The binder covered a surface of the Knr4/Smi1-like domain-containing protein from Halobacillus litoralis made up of a helical stretch, parts of strands and several loops, where aromatic rings lay among acidic side chains.

Target sequence: MNLDIWVTNYDADPYKLGDIDELTINAYERSLKLKLPLSYKRILQNQNGGTIKYNSIHVGGFQEEDVYLEINHIYGVGYPGLLDSPYLIKEWDLLQDILVFNGEGNAWFALDYSSEPPHVIYIEADSKEVMKVAASFEEFLKNLLIKN

Starting binder sequence: MIKELTPEQRAEYEEYQRLYRLIRKALKKKYGKKVKFSSSNPKNGNFPGIFGKERLAYKFGISLEELEELLKELE

Computed backbone of the complex, before any changes:
């Protein structure tokens, strides 16, 4: 699994937050009474959110044809970021018991804590239709790609 | 060091989200079908990542003047 996913030379990136350490991540988890996947905490140790090297995710297993969804950033711990989930859930009328980790008004990716470990979902903003993207955040990371 | 939005920047971010939702809703009503808008963070090196009306205009593919007129009509 490649944990070097971040774009590092984008100074104006609004999703790239200040560096974060494990103690702060653990305090966030305790405050919200949830556990981030280990794979998520590992990428945050390299960079606290921001634009990623990829622009798409491949979603297989449910459809006869390949499904590719647009994604080029992952939230860090902070604002704007993982701490916005309660606000985004309310503002966009999203699902409960999720942690939103990507999105900007049209669709959202989230960790769905209705299962343990949480699986990854995609929520279309208009229809509110939910698509399962991956069984885990680790699997989600493995399926990131560049699509032209 | 943790880099986060200040309270003022937080208010701008929340207003951005509110306006995005309202404009998107209005455009969907006009065209009657799903209108494709990108959730991607802009890759244009000339456009900063500031959560404001310029970013909104970019995301909808319209000028800032067109955005301002649309917002007045929604009020």
């Amino acid at each position: 699994m490649n944990l070097d996913i971040w774009v590092t030379n984008y100074d104006a990136d609004p999703y790239k937050l200040g560096d974060i350490d494990e103690l702060t991540i653990n305090a966030y988890e305790r405050s919200l009474k949830l556990k981030l996947p280990l794979s998520y905490k590992r990428i945050l140790q390299n960079q606290n959110g921001g634009t990623i090297k990829y622009n798409s995710i491949h979603v297989g297993g449910f459809q006869e044809e390949d499904v590719y969804l647009e994604i080029n950033h992952i939230y860090g711990v902070g604002y704007p970021g993982l701490l916005d989930s309660p606000y985004l859930i309310k503002e966009w009328d999203l699902l409960q018991d999720i942690l939103v980790f990507n999105g900007e008004g049209n669709a959202w990716f989230a960790l769905d804590y209705s299962s343990e470990p949480p699986h990854v979902i995609y929520i279309e903003a208009d229809s509110k239709e939910v698509m399962k993207v991956a069984a885990s955040f680790e699997e989600f990371l493995k399926n990131l790609l560049i699509k032209n | 060091m943790i880099k986060e939005l200040t309270p003022e920047q937080r208010a701008e971010y929340e207003e951005y989200q509110r306006l995005y939702r309202l404009i998107r809703k209005a455009l969907k009503k006009k065209y009657g079908k799903k209108v494709k808008f990108s959730s991607s963070n802009p890759k244009n090196g000339n456009f900063p990542g500031i959560f404001g009306k310029e970013r909104l205009a970019y995301k909808f593919g319209i000028s800032l003047e067109e955005l301002e007129e649309l917002l007045k009509e929604l009020e």

All structures and effects on binding described here came from prediction, with none tested in a laboratory. Each step made swaps in the template, the best binder up to that point, and was compared with it.

## Step 1: Positions 3, 13 and 14

Swapping K to H at position 3, Y to H at 13 and E to D at 14 left predicted affinity about level, so the template stayed. On the binder's first helix, H13 kept packing against target D84 and Y87 and hydrogen-bonded to D84. However, binder D14 sat near the like-charged target E91, and the shifted binder lost backbone bonds to target G18 and Y79. Gains and losses may have cancelled.

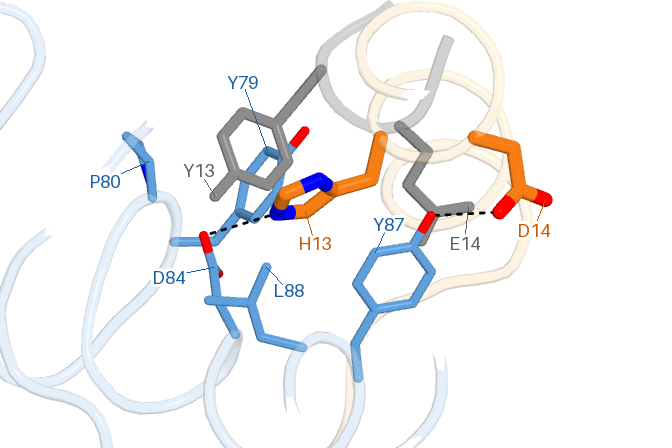
The swaps at 13 and 14 near target D84 and Y87, with old side chains gray, new ones orange and target residues blue. Throughout, dashed lines are the polar contacts of just the one model drawn; a bond that most other predictions lack is treated as absent in the text.

## Step 2: Positions 13 and 40

With Y to V at position 13 and S to T at 40, predicted affinity fell sharply. No reliable bound arrangement emerged. Binder Y13 had rested on target P80, D84 and Y87, while loop residue S40 had hydrogen-bonded to target E70. Valine may have been too small to replace a ring, though either swap could have been responsible.

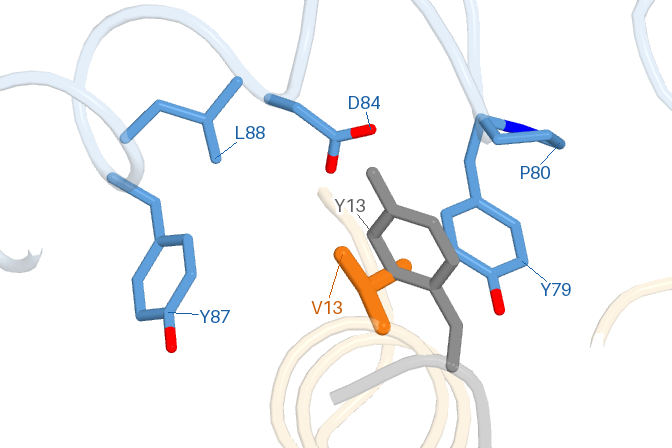
Y to V at position 13, near target P80, D84 and Y87.

## Step 3: Positions 1 and 55

M to L at position 1 and R to Y at 55 were predicted to weaken binding greatly. The binder could not be placed confidently. Its M1 had only grazed the target, whereas R55, on the second helix, had formed a salt bridge with target E104. Losing that charge pair seemed the likelier cause.

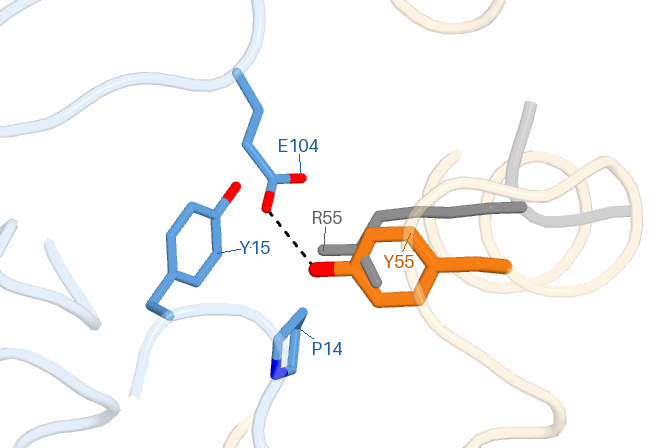
R to Y at position 55, with target P14, Y15 and E104.

## Step 4: Positions 16, 24 and 42

A variant with Y to M at position 16, R to Q at 24 and P to Q at 42 scored far below the template. Its placement was uncertain. Binder Y16 had hydrogen-bonded to target E104, R24 had engaged target N106, E124 and D126, and the P42 backbone had bonded to target Y10. With three contact points altered, none could be singled out.

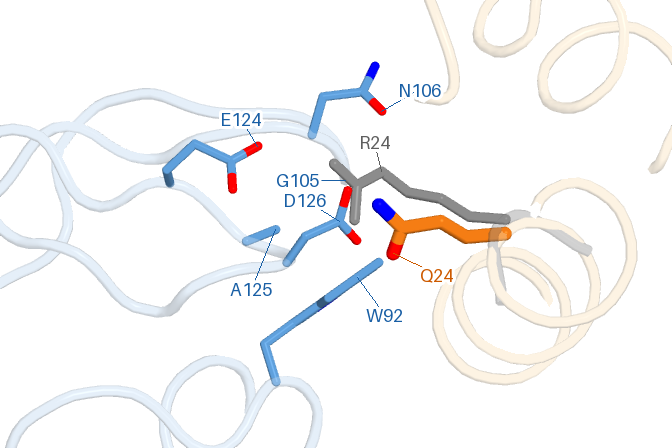
R to Q at position 24, overlaid on the template's pose near target N106, E124 and D126.

## Step 5: Positions 4 and 49

Predicted affinity decreased after the loop swaps E to L at position 4 and G to N at 49. Binder L4 lost the glutamate's packing on target G78, while N49 gained contacts with target Y10, A12 and P14. Hydrogen bonds to target Y79, A107 and T51 disappeared elsewhere, perhaps outweighing that gain.

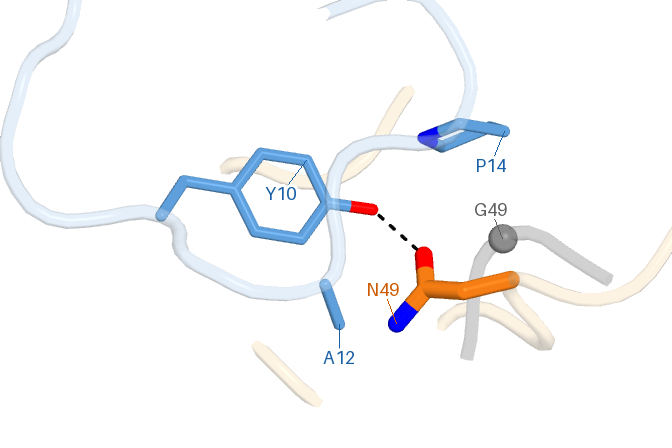
G to N at position 49, beside target Y10, A12 and P14.

## Step 6: Positions 45 and 46

G to V at position 45 and N to K at 46 were predicted to stabilize the complex, and this variant became the template. Neither loop position held steady contact with the target before or after, although nearby binder K43 now packed against target Y10. The contacts did not explain the gain well; an effect on loop shape was possible.

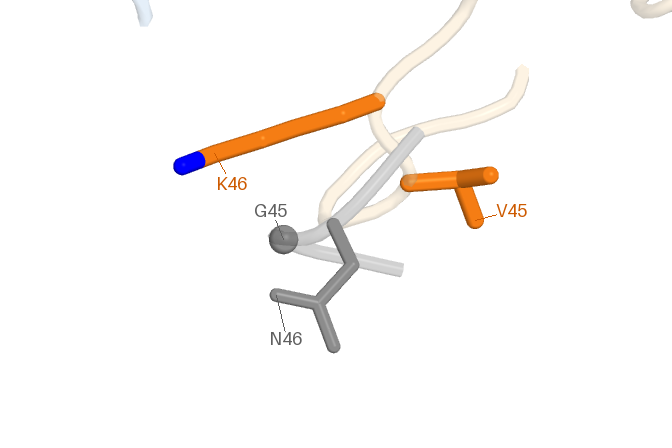
The swaps at 45 and 46, with the old binder overlaid on the new pose and no target residue close enough to draw.

## Step 7: Positions 2, 5 and 39

Together, I to P at position 2, L to F at 5 and S to T at 39 were predicted to weaken binding. Binder position 2 stayed peripheral, and F5 packed on target Y79 and P80 as leucine had. Binder T39 rested on target N106 but lost the serine's bonds to the E104 and A107 backbones, suggesting that its extra methyl group unsettled the loop.

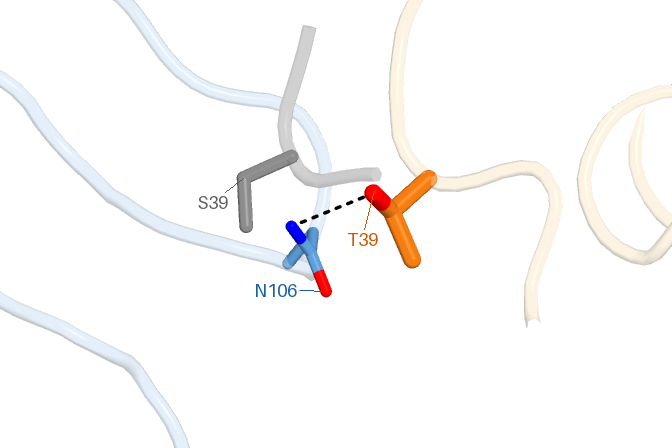
S to T at position 39 beside target N106, with the old binder overlaid on the new pose.

## Step 8: Positions 5 and 38

Combining L to F at position 5 with S to R at 38 scored below the template. Binder F5 again found no new partners. R38 lost the serine's hydrogen bond to target E70, and binder S39 and S40 lost bonds to target A107 and E70. Despite its complementary charge, arginine may have been too long here.

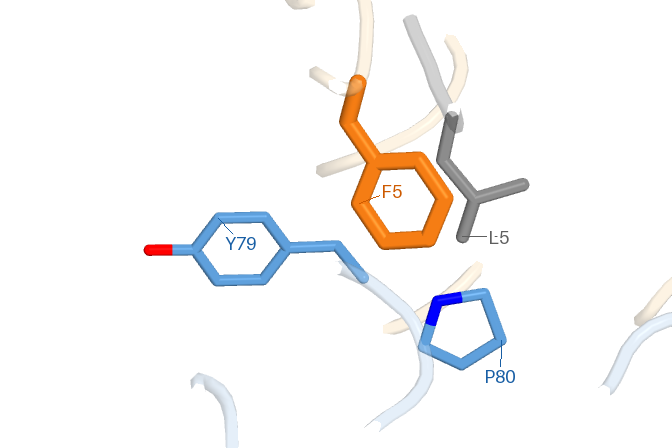
L to F at position 5 beside target Y79 and P80, with the old binder overlaid on the new pose.

## Step 9: Positions 17, 37 and 41

Q to E at position 17, F to W at 37 and N to Q at 41 were predicted to destabilize the complex severely. No dependable pose resulted. Binder Q17 had hydrogen-bonded to target W92, F37 had packed on target N106, and N41 had bonded to target D13, T51 and N72. Lengthening that well-connected asparagine was one plausible cause; adding negative charge near an acidic surface was another.

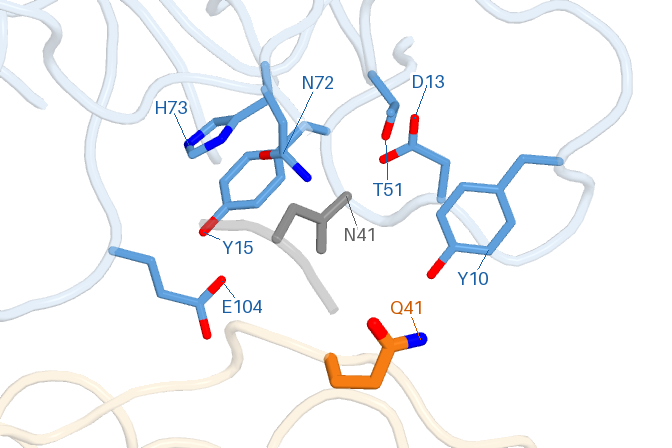
N to Q at position 41, overlaid on the template's pose near target D13, T51 and N72.

## Step 10: Positions 2 and 38

Predicted affinity fell steeply when I to P at position 2 accompanied S to R at 38. Binder P2 packed on target T24 and Y28, away from the isoleucine's light contacts around G18, and R38 again lost the bond to target E70. A new salt bridge from binder K59 to target E104 apparently could not compensate.

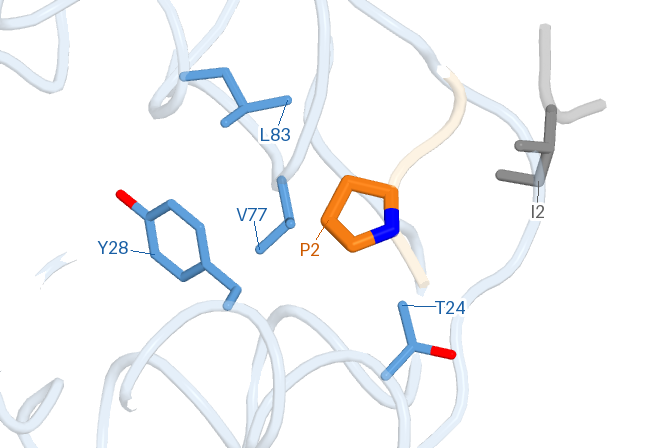
I to P at position 2 near target T24 and Y28, with the old binder overlaid on the new pose.

## Step 11: Positions 4, 14 and 49

With E to Q at position 4, E to M at 14 and G to D at 49, predicted affinity rose, and all three swaps entered the template. Binder Q4 gained packing on target Y79, M14 kept the glutamate's contacts with target Y87, and D49 made no lasting contact. Removing two negative charges near an acidic target may have helped, but no swap was tested alone.

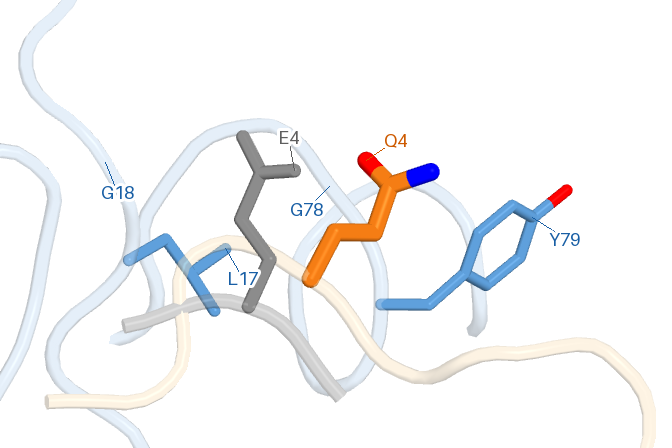
E to Q at position 4, near target G78 and Y79.

## Step 12: Positions 4 and 37

The pairing of Q to R at position 4 and F to W at 37 scored far below the template. The binder had no trustworthy placement. Its Q4 had packed on target Y79, and F37 on target N106. Both variants carrying W37 behaved this way, hinting at excess bulk, though each included other swaps.

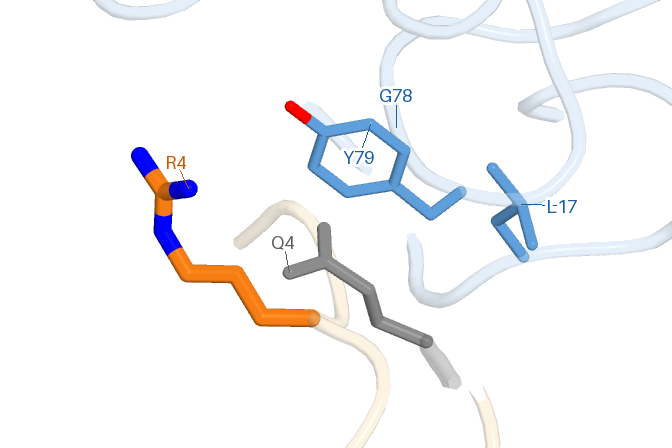
Q to R at position 4, overlaid on the template's pose near target L17, G78 and Y79.

## Step 13: Positions 28, 37 and 43

Predicted affinity decreased greatly with K to R at position 28, F to L at 37 and K to F at 43. Binder R28 kept the salt bridge to target D126, while L37 still packed on target N106 but lost a backbone bond to it. Binder F43 traded target T51 for V7, N9 and Y10. Bonds from binder S38 and S39 to target E70 vanished, suggesting a displaced loop.

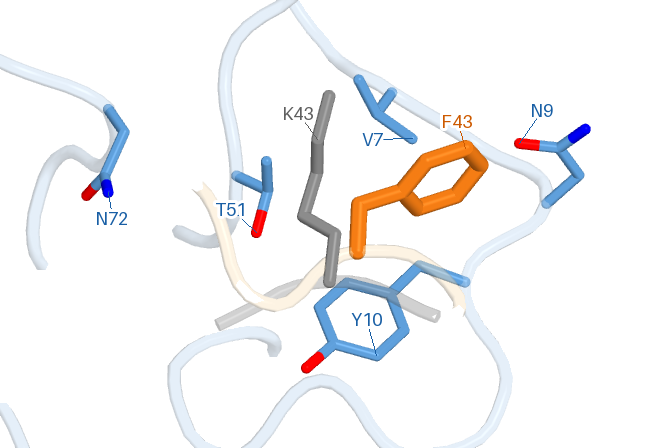
K to F at position 43, with target V7, N9, Y10 and T51.

## Step 14: Positions 24 and 37

R to Y at position 24 and F to N at 37 were predicted to strengthen binding, and both were carried forward. On the first helix, binder Y24 gave up salt bridges to target E124 and D126 but kept a hydrogen bond to N106 and packed on N106 and D126. Binder N37 only brushed the target, while S39 and K59 gained bonds to the target's E104 backbone. A smaller, polar residue at 37 may have let the loop settle, though the swaps' effects were not separated.

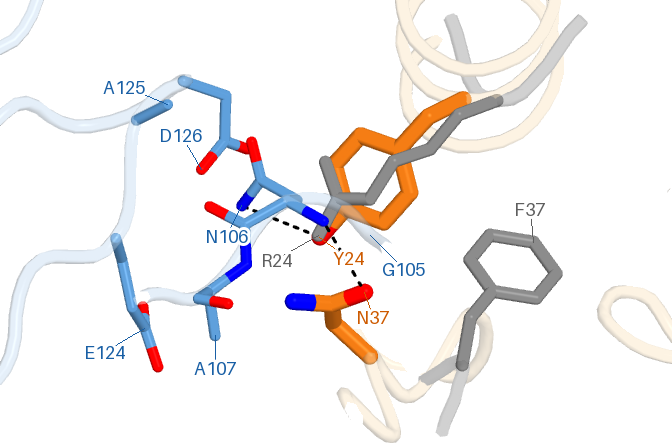
The swaps at 24 and 37, around target N106, A107 and D126.

## Step 15: Positions 38 and 39

S to R at position 38 with S to T at 39 was predicted to destabilize the complex. Binder R38 once more lost the bond to target E70. T39 bonded to target E70 and N72 but abandoned the E104 and A107 backbones, suggesting that serine suited this loop better.

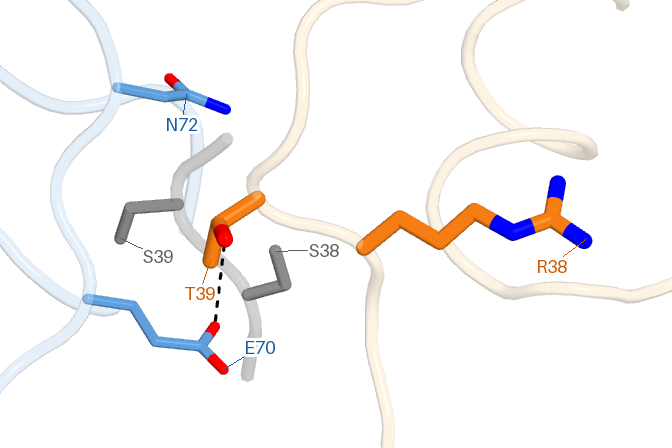
The swaps at 38 and 39 near target E70 and N72, with the old binder overlaid on the new pose.

## Step 16: Positions 17 and 26

Predicted affinity was essentially unchanged by Q to H at position 17 and A to L at 26, and the template was retained. On the first helix, binder H17 preserved contacts with target Y87, L88 and W92 and added W108, while position 26 stayed out of contact. Lost contacts from binder Q4 and L5 to target Y79 may have offset the gain.

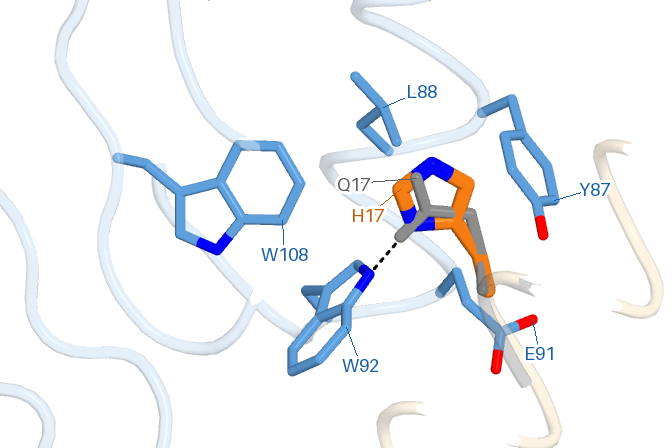
Q to H at position 17, among target Y87, L88, W92 and W108.

## What the predictions favored

The best design came from step 14 and combined the swaps of steps 6, 11 and 14. It scored far above the starting binder, with a confidently predicted interface.

Final binder sequence: MIKQLTPEQRAEYMEYQRLYRLIYKALKKKYGKKVKNSSSNPKNVKFPDIFGKERLAYKFGISLEELEELLKELE

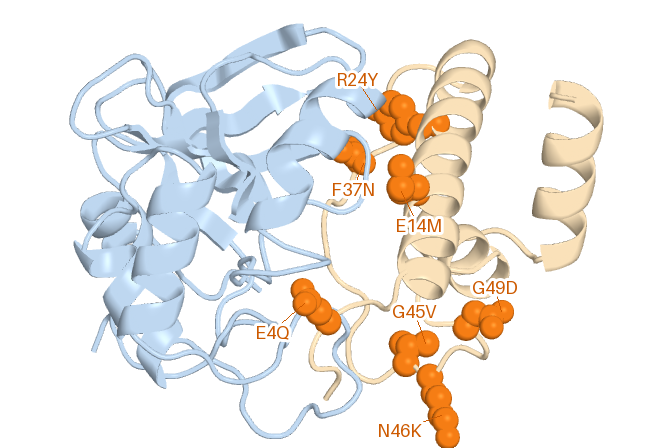
The final complex, with the target pale blue, the binder pale orange and side chains changed from the start as orange spheres.

Along the binder's first helix, the predictions favored a ring at 13 against target D84 and Y87, glutamine or histidine at 17 bonding to W92, and tyrosines at 16, 20 and 24 facing E104, W92 and N106. Binder R10, R21, K28 and R55 supplied positive partners for target D84, E91, D126 and E104, respectively.

In the binder's loops, they favored Q4 and L5 against target Y79, F51 on target P14, Y15 and P80, and small polar residues at 37, 38, 39 and 41 facing the region around target E70, N72 and A107. Although swaps were always tested in groups, the pattern argued against tryptophan at 37, longer or branched replacements at 38 to 41, proline at 2, phenylalanine at 5, valine at 13 and removing the charge at 55.